# Tuning a minibinder against a DUF3168 domain-containing protein

How does a small helical protein hold on to a surface where acid and grease lie side by side? That was the problem posed by this site on a DUF3168 domain-containing protein. Glutamates, which are costly to strip of water, sat among leucines, tyrosines and loops with exposed backbone.

The target sequence was: MNDAVKEYIRKVKRLIVEGLETNFPTLLLYEDEVPQEETTAYDNGAPYFLMVLKMGAINKQDDVKFLSQDFTIDFYCENRDDVDEIALDLISILKVIPSVTYSSSQKFRARHSDTNRFVDIVTLQFKRGMKLEC

The starting binder, 91 residues long, was: SESEFQADIDRRLRELLRSMRAAGLDEDVFDSLQSDVDNLDLSDLDAIKAVTLRVRVAILKLFATSDVPQDTRDDLLIRVNAIHAAVRRQQ

Predicted starting complex, target first:
């Protein structure tokens, strides 16, 4: 059931992941969460330069045959002044993937724990479409 | 082929560990990771993922505790990320 759309879901996710890894080879990519051992390293002074991919809920579109799925890229960086340039590159890389659209972003700066370290965080929100088999 | 993949992963891990040692990785951490690679069952993708995670953690700790030049940081990250991607593609 839904075999073609299931293969399409896997293909688009693979294209997202491969696009990110190929174009940002020094930027660590995590799915869903950062492992505790790596979080500890950032807490102990490793500079943030990473992104977290989260696949979100599947929603309906106007046409009952079409569904969409939200996903986000949370991009974290420390001690950089090219944050907007990296965000634009992320959007450009992903928008060429069929059915992927960029929705919006939010940007803020957070103070890390009890330190004088500041981390820039950009949350990029995307959607991907899919068509159910008739 | 599977044997080409396994030989490539083994080579990349060992070369990466040597580069981490040259970049200032602590000797007992290097010895522990070298033992992990020596004992790694290369037919077990989950085991490769676990060792790669431990190597990635060691790279982050090295950056947290040492003044590693940016070119070296980039090189180590590119190489550990490439191993992770190769394992993911094998699944």
């Amino acid at each position: 059931m839904n075999d073609a759309v299931k293969e399409y879901i896997r293909k688009v996710k693979r294209l997202i992941v491969e696009g990110l890894e190929t174009n940002f080879p020094t930027l660590l990519l995590y799915e869903d969460e950062v492992p505790q051992e790596e979080t500890t390293a950032y807490d102990n002074g490793a500079p943030y330069f990473l992104m977290v991919l989260k696949m979100g809920a599947i929603n309906k579109q106007d046409d009952v045959k079409f569904l969409s799925q939200d996903f986000t890229i949370d991009f974290y960086c420390e001690n950089r002044d090219d944050v907007d340039e990296i965000a634009l590159d992320l959007i450009s890389i992903l928008k060429v993937i069929p059915s992927v659209t960029y929705s919006s972003s939010q940007k803020f700066r957070a103070r890390h724990s009890d330190t004088n370290r500041f981390v820039d965080i950009v949350t990029l929100q995307f959607k991907r479409g899919m068509k159910l088999e008739c | 082929s599977e044997s080409e993949f396994q030989a490539d992963i083994d080579r990349r891990l060992r070369e990466l560990l040597r580069s981490m040692r040259a970049a200032g990785l602590d000797e007992d951490v290097f010895d522990s990771l070298q033992s992990d690679v020596d004992n790694l069952d290369l037919s077990d993708l989950d085991a490769i993922k676990a060792v790669t995670l431990r190597v990635r953690v060691a790279i982050l700790k090295l950056f947290a505790t040492s003044d590693v030049p940016q070119d070296t940081r980039d090189d180590l990250l590119i190489r550990v990320n490439a191993i992770h991607a190769a394992v993911r593609r094998q699944q």

The structures and binding effects we will discuss were computed, so take them as plausible estimates from a model, with nothing measured. A script chose the mutations, all in the binder, and each trial was compared with the best design so far, the template. The binder faced the target with helices 3 and 4.

## p.Leu53Thr and p.Asn81Ser

We begin with both helices. Leu53, in helix 3, rested on target Pro35, while Asn81, in helix 4, touched target Leu28 and hydrogen-bonded to the backbone of Pro25. The variant ranked lower. Thr53 kept its contact, but Ser81 only grazed the target, probably being too short to make the hydrogen bond.

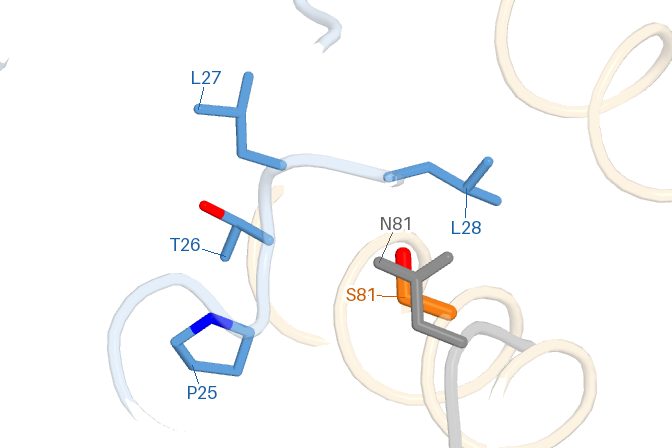
p.Asn81Ser beside target Pro25, Thr26 and Leu28, with the old side chain gray, the new one orange and target residues blue, as in every close-up. In every panel, a dashed line is a polar contact in that particular model; the text follows the consensus of the predictions, so the two can differ.

## p.His84Phe and p.Ala85Ser

In helix 4, His84 had no lasting partner and Ala85 just brushed target Glu21. Predicted affinity decreased. Phe84 found no partner either, and Ser85 gained a hydrogen bond to Glu21, so the contacts did not explain the loss.

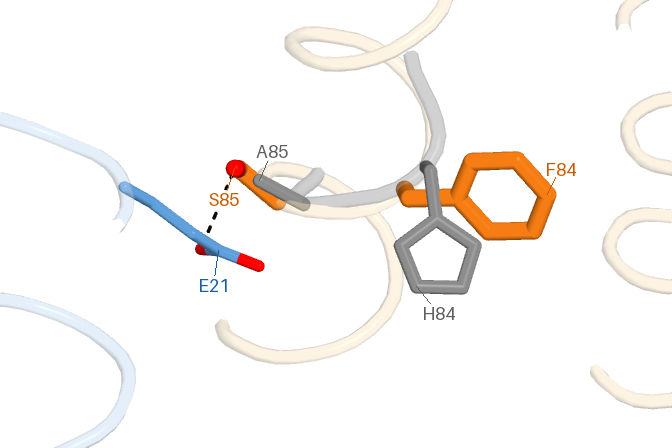
p.His84Phe and p.Ala85Ser with target Glu21.

## p.Leu60Ala and p.Leu77Phe

Now consider two leucines. Leu60, in helix 3, lay against target Glu38, Ala41 and Tyr42, and Leu77, in helix 4, against target Thr26. This pair was inferior by the score. The binder shifted, bringing both new residues onto target Pro47. Binder Arg56 lost its salt bridge to target Glu38, which binder Lys49 took up, and binder Asp46 came near the like charge of target Glu37. Shrinking one side chain while enlarging another presumably spoiled the fit.

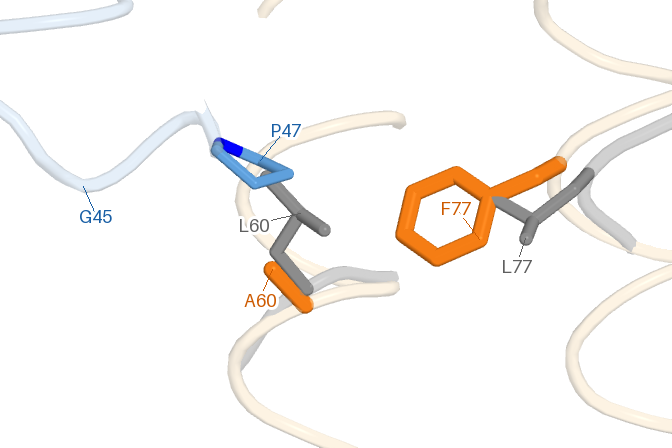
p.Leu60Ala and p.Leu77Phe near target Gly45 and Pro47, with the old binder laid onto the new pose.

## p.Phe63Asn and p.Arg88Met

Phe63, in helix 3, skimmed target Pro47. Arg88, late in helix 4, leaned on target Val17 and formed a salt bridge with Glu21. The design ranked far lower, and neither new residue held a contact. Methionine offers length without charge, a likely handicap beside a glutamate, although losing the aromatic ring may also have hurt.

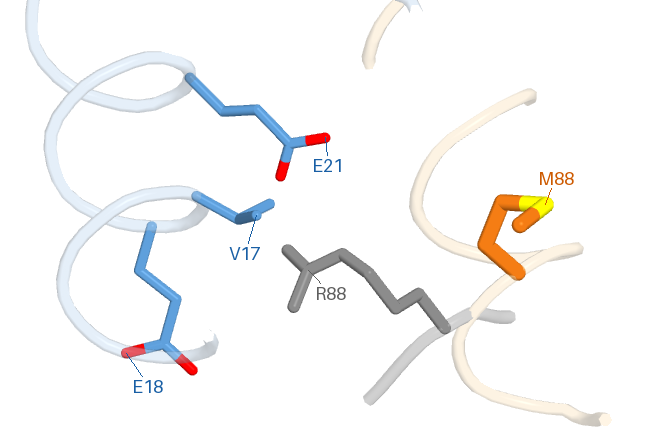
p.Arg88Met with target Val17, Glu18 and Glu21.

## p.Leu42Thr and p.Leu60Ile

Leu42 sat in a binder loop without a regular target contact, while Leu60 met target Glu38, Ala41 and Tyr42. Predicted affinity increased, and this design became the template. Thr42 stayed off the target, and Ile60 exchanged Ala41 for Leu28. Nearby, binder Arg56 reached target Tyr30, and binder Lys61 formed a salt bridge with target Glu37. Helix 3 may have settled more favorably, but neither mutation could be credited alone.

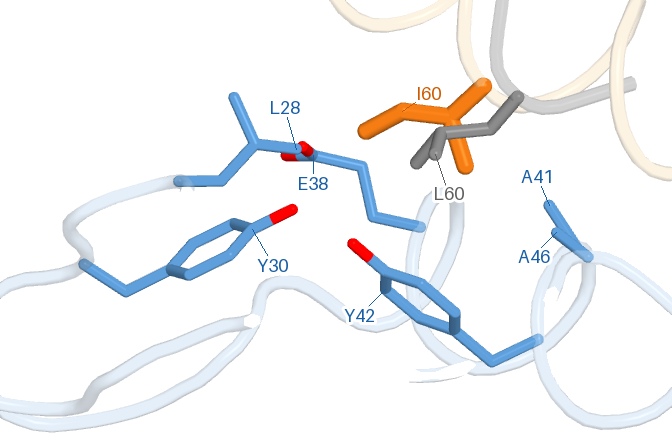
p.Leu60Ile among target Leu28, Glu38, Ala41 and Tyr42.

## p.Arg56Ala and p.Lys61His

Both positive residues belonged to helix 3. Arg56 lay across target Leu28 and Tyr30 and paired with Glu38, and Lys61 paired with target Glu37. By the score, the result was far inferior. Ala56 lost touch with the target, while His61 met Thr40 and Ala41 and hydrogen-bonded to the backbone of Glu37. Giving up both salt bridges probably left this acidic patch poorly matched.

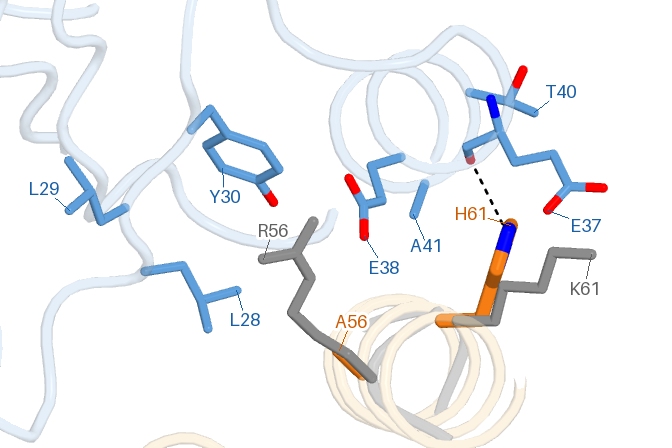
p.Arg56Ala and p.Lys61His with target Leu28, Tyr30, Glu37, Glu38 and Ala41.

## p.Arg56Lys and p.Ile60Arg

Arg56, the partner of target Glu38, was changed along with Ile60, which nestled against target Leu28, Glu38 and Tyr42. Predicted affinity decreased sharply. The binder could not be placed reliably, leaving no new contacts to trust. Forcing a long, charged side chain into the largely nonpolar space at position 60 was a plausible cause.

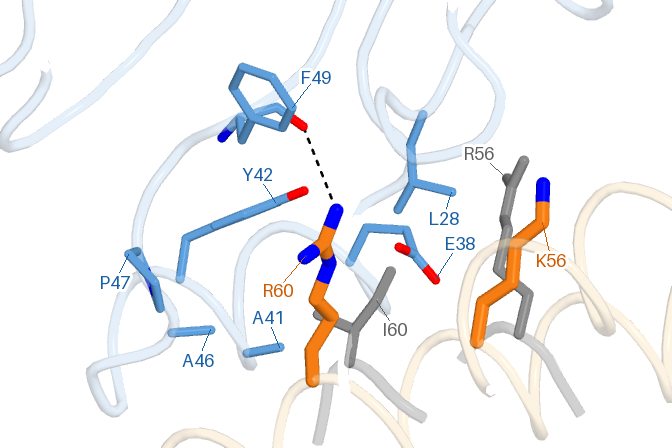
p.Arg56Lys and p.Ile60Arg near target Leu28, Glu38 and Tyr42.

## p.Phe63Met and p.Arg88Tyr

In this template, Phe63 touched target Ala46, and Arg88 touched target Val17 while bridging to Glu18 and Glu21. The variant ranked much lower. Met63 lost its contact, and the binder's Lys61 salt bridge disappeared. Tyr88 reached target Arg14 and Val17, but a neutral ring presumably could not replace the charge pairing.

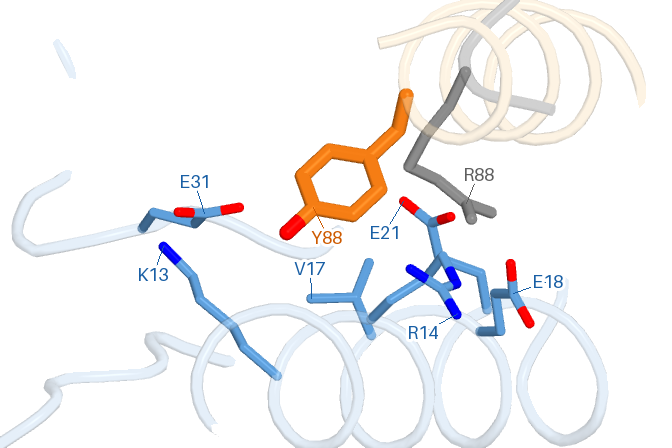
p.Arg88Tyr with target Arg14, Val17, Glu18 and Glu21.

## p.Ala64Val and p.Arg73Phe

Ala64, in helix 3, sat against target Ala41, Asn44 and Ala46, and Arg73, in helix 4, grazed target Pro47. A large decrease in predicted affinity followed. Val64 kept only Ala46, Phe73 had no partner, and binder residues 56, 57 and 60 also shed contacts. Valine's branch may have wedged helix 3 away from the target.

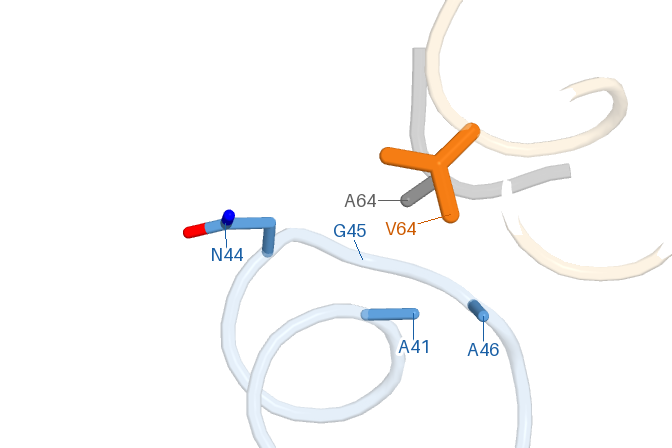
p.Ala64Val with target Ala41, Asn44, Gly45 and Ala46.

## p.Arg56Val and p.Val57Arg

Here two neighbors traded identities. Arg56 had its salt bridge to target Glu38, and Val57 touched target Glu37 and Glu38. The ranking was essentially unchanged, and the template stayed. Val56 retained contact with target Leu28, while Arg57 formed a salt bridge with Glu37. Apparently an arginine next door could make up for the one removed.

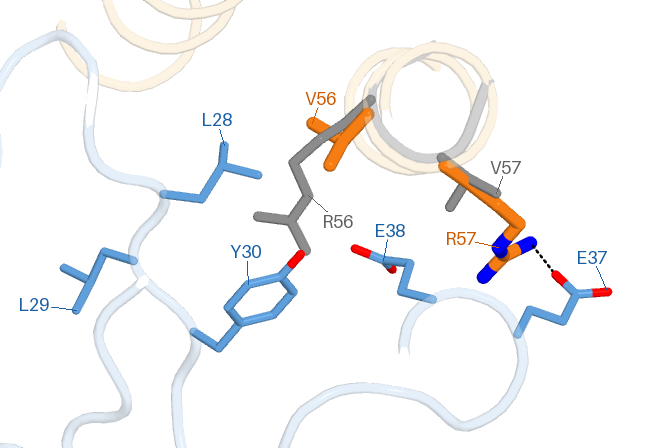
p.Arg56Val and p.Val57Arg with target Leu28, Glu37 and Glu38.

## p.Ala85Pro and p.Arg88Lys

Back in helix 4, Ala85 brushed target Glu21, and Arg88 engaged target Val17, Glu18 and Glu21. The design was inferior by the score. Pro85 still brushed Glu21, but Lys88 merely grazed Glu18. Lysine lacks arginine's broad, hydrogen-bonding head, and proline may also have strained the helix.

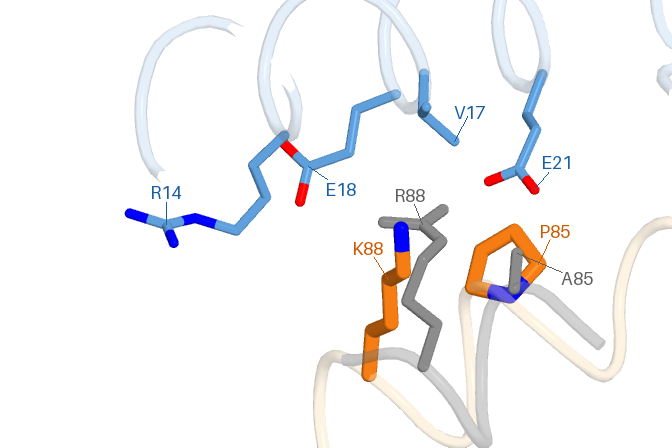
p.Ala85Pro and p.Arg88Lys with target Val17, Glu18 and Glu21.

## p.Ala64Phe and p.Asp74Gln

Ala64 fitted beside target Ala41, Asn44 and Ala46, while Asp74, in helix 4, rested on target Thr26. This combination ranked far lower, and no dependable binding arrangement emerged. A rigid ring probably needed more room than position 64 offered.

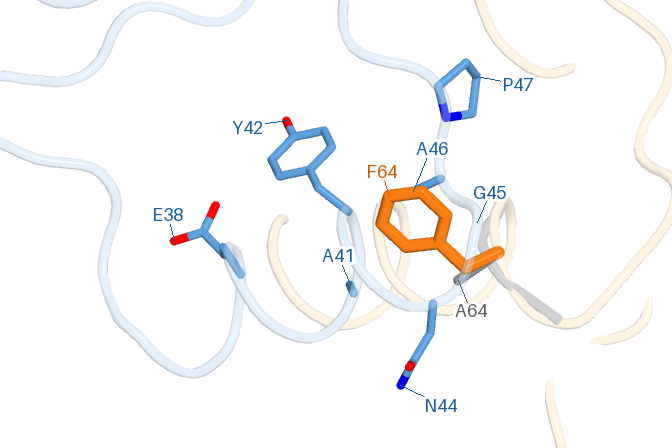
p.Ala64Phe near target Ala41, Asn44 and Ala46, with the variant laid onto the earlier design's pose.

## p.Ala64Met and p.Asp74Gly

The same positions changed again: Ala64 by the target's Asn44 and Ala46, and Asp74 by its Thr26. Predicted affinity decreased, though less steeply. Met64 lay along target Asn44, Gly45 and Ala46, and Gly74 scarcely reached Thr26. Flexible methionine may have been easier to accommodate than a branch or ring, while glycine gave up contact and tends to weaken helices.

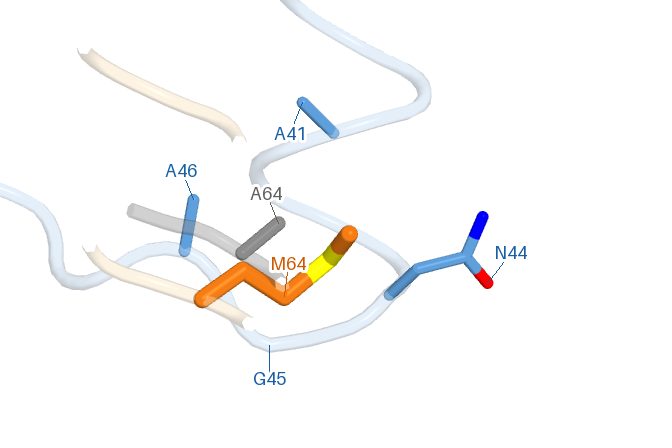
p.Ala64Met with target Ala41, Asn44, Gly45 and Ala46.

## p.Asp74Thr and p.Arg88Lys

These mutations spanned helix 4, from Asp74 on target Thr26 to Arg88 by target Val17, Glu18 and Glu21. The variant was markedly inferior by the score. Thr74 only skimmed Thr26, and Lys88 kept the Glu21 salt bridge but lost the other partners. Charge alone seemed insufficient at 88, though position 74 may have shared the blame.

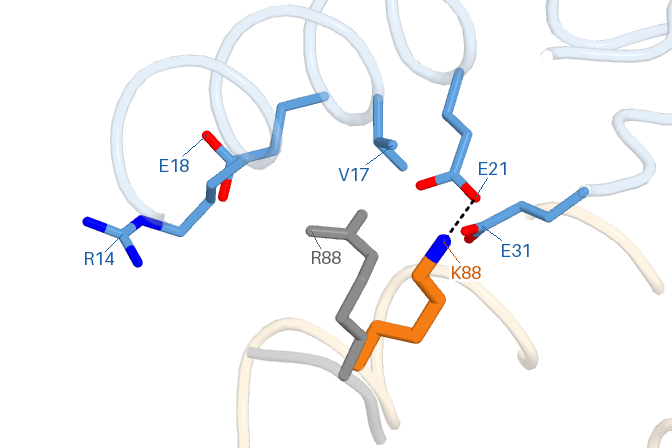
p.Arg88Lys with target Val17, Glu18 and Glu21.

## p.Arg56Lys and p.Arg88Gln

Next came an arginine on each helix, Arg56 paired with target Glu38 and Arg88 with target Glu18 and Glu21. Predicted affinity decreased greatly. Lys56 touched only target Leu28, and Gln88 held nothing. Losing salt bridges at both acidic patches was the likely reason.

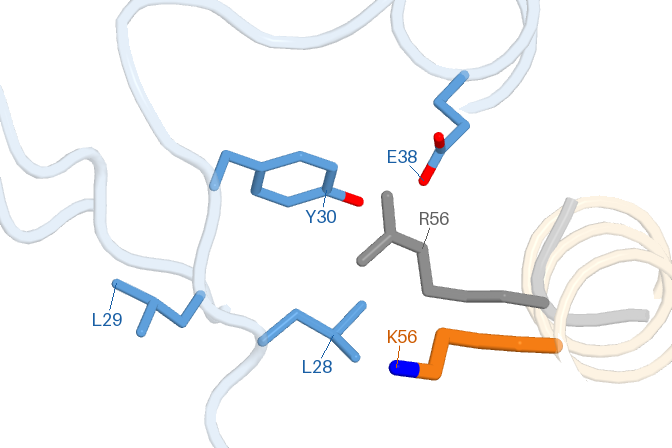
p.Arg56Lys with target Leu28, Tyr30 and Glu38.

## p.Phe63Trp and p.Arg73Leu

Both residues faced one target loop, Phe63 touching its Ala46 and Arg73 grazing its Pro47. The design ranked far lower. Trp63 moved onto Pro47, Leu73 made no lasting contact, and binder Lys61 lost its salt bridge to target Glu37. The bigger ring may have disturbed the seating of helix 3.

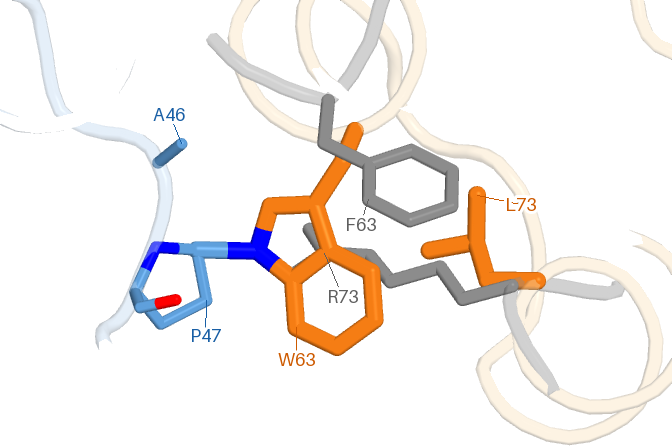
p.Phe63Trp and p.Arg73Leu with target Ala46 and Pro47.

## p.Ile78Ala and p.His84Arg

In helix 4, Ile78 lay on target Pro25 and Thr26, and His84 now brushed target Glu21. The variant was superior by the score and became the template. Ala78 hardly touched the loop, while Arg84 hydrogen-bonded to the backbone of target Leu29. Arginine's reach and charge may have suited this acidic surface, or less bulk at 78 may have eased the fit.

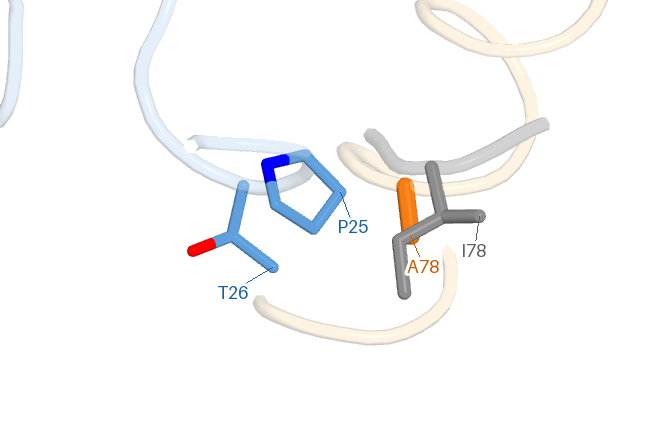
p.Ile78Ala with target Pro25 and Thr26.

## p.Ile60Met and p.Asn81Val

Ile60 now touched target Leu28 and Tyr42, and Asn81 hydrogen-bonded to the backbone of target Pro25. The pair ranked much lower. Met60 left Leu28 for target Tyr42, Ala46 and Pro47, and the binder's Lys61 salt bridge was lost. Val81 touched Pro25 and Leu28, but its side chain cannot hydrogen-bond, which probably added to the cost.

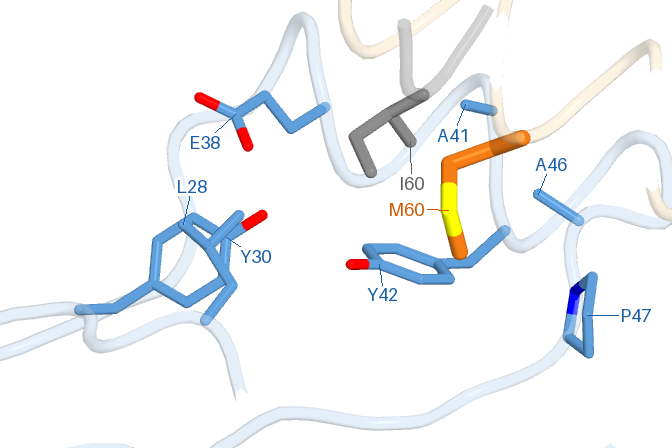
p.Ile60Met with target Leu28, Tyr42, Ala46 and Pro47.

## p.Val55Ile and p.Ile60Leu

Val55, in helix 3, had no regular target partner, while Ile60 met target Leu28 and Tyr42. Predicted affinity increased, and both mutations were carried forward. Ile55 stayed off the target, while the restored Leu60 touched Leu28, Glu38, Tyr42 and Ala46. Leucine may have filled this space better in the altered binder, or Ile55 may have steadied the fold. Since the opposite swap at 60 had also accompanied a gain, neither isomer was shown to be preferable.

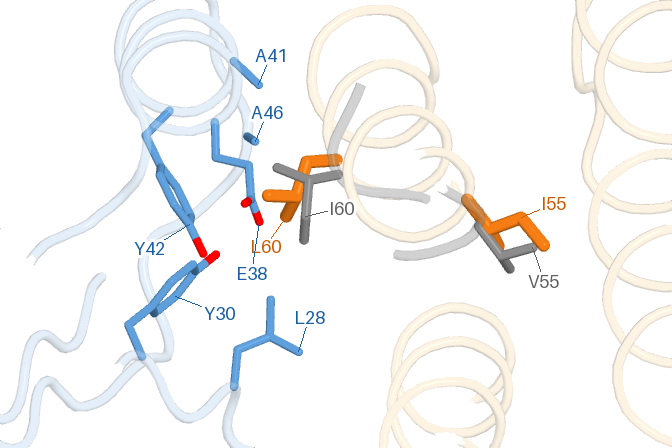
p.Val55Ile and p.Ile60Leu with target Leu28, Glu38, Tyr42 and Ala46.

## The final design

That last template was the best overall: SESEFQADIDRRLRELLRSMRAAGLDEDVFDSLQSDVDNLDTSDLDAIKAVTLRIRVAILKLFATSDVPQDTRDDLLARVNAIRAAVRRQQ

It carried p.Leu42Thr, p.Val55Ile, p.Ile78Ala and p.His84Arg, and ranked far higher than the start, with a confidently predicted interface. Notice that none of those residues was among its main contacts, not even Arg84, so their benefit may have been indirect.

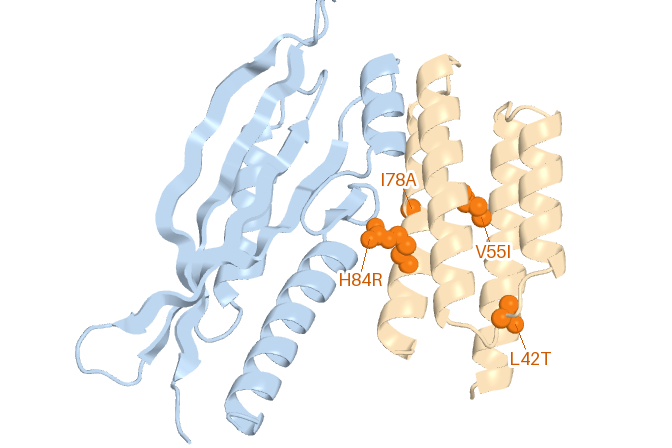
The whole final complex, with the target pale blue, the binder pale orange and side chains that differ from the start as orange spheres.

## What this target wants

Because mutations came in pairs, these preferences remain inferences. On binder helix 3, the predictions favored leucine or isoleucine at 60, against target Leu28 and Tyr42, with phenylalanine at 63 and a small alanine at 64 beside target Ala46. They also favored positive charge facing target Glu37 and Glu38, supplied by Lys61 and Arg56, although moving the arginine to 57 was tolerated.

On helix 4, they favored Asn81 for hydrogen bonds to the target backbone at Pro25 and Leu27, Asp74 and Leu77 against target Thr26, and Arg73 by target Pro47. Arg88 ended up lying on target Val17 and bridging to Glu21 and Glu31, and every variant that replaced it ranked lower, even with lysine.

The changes to avoid, by these predictions, were extra bulk at 64, a tiny, long or charged side chain at 60, proline within helix 4, loss of the hydrogen bond at 81, and removal of the arginines facing the target's glutamates with nothing to take their place.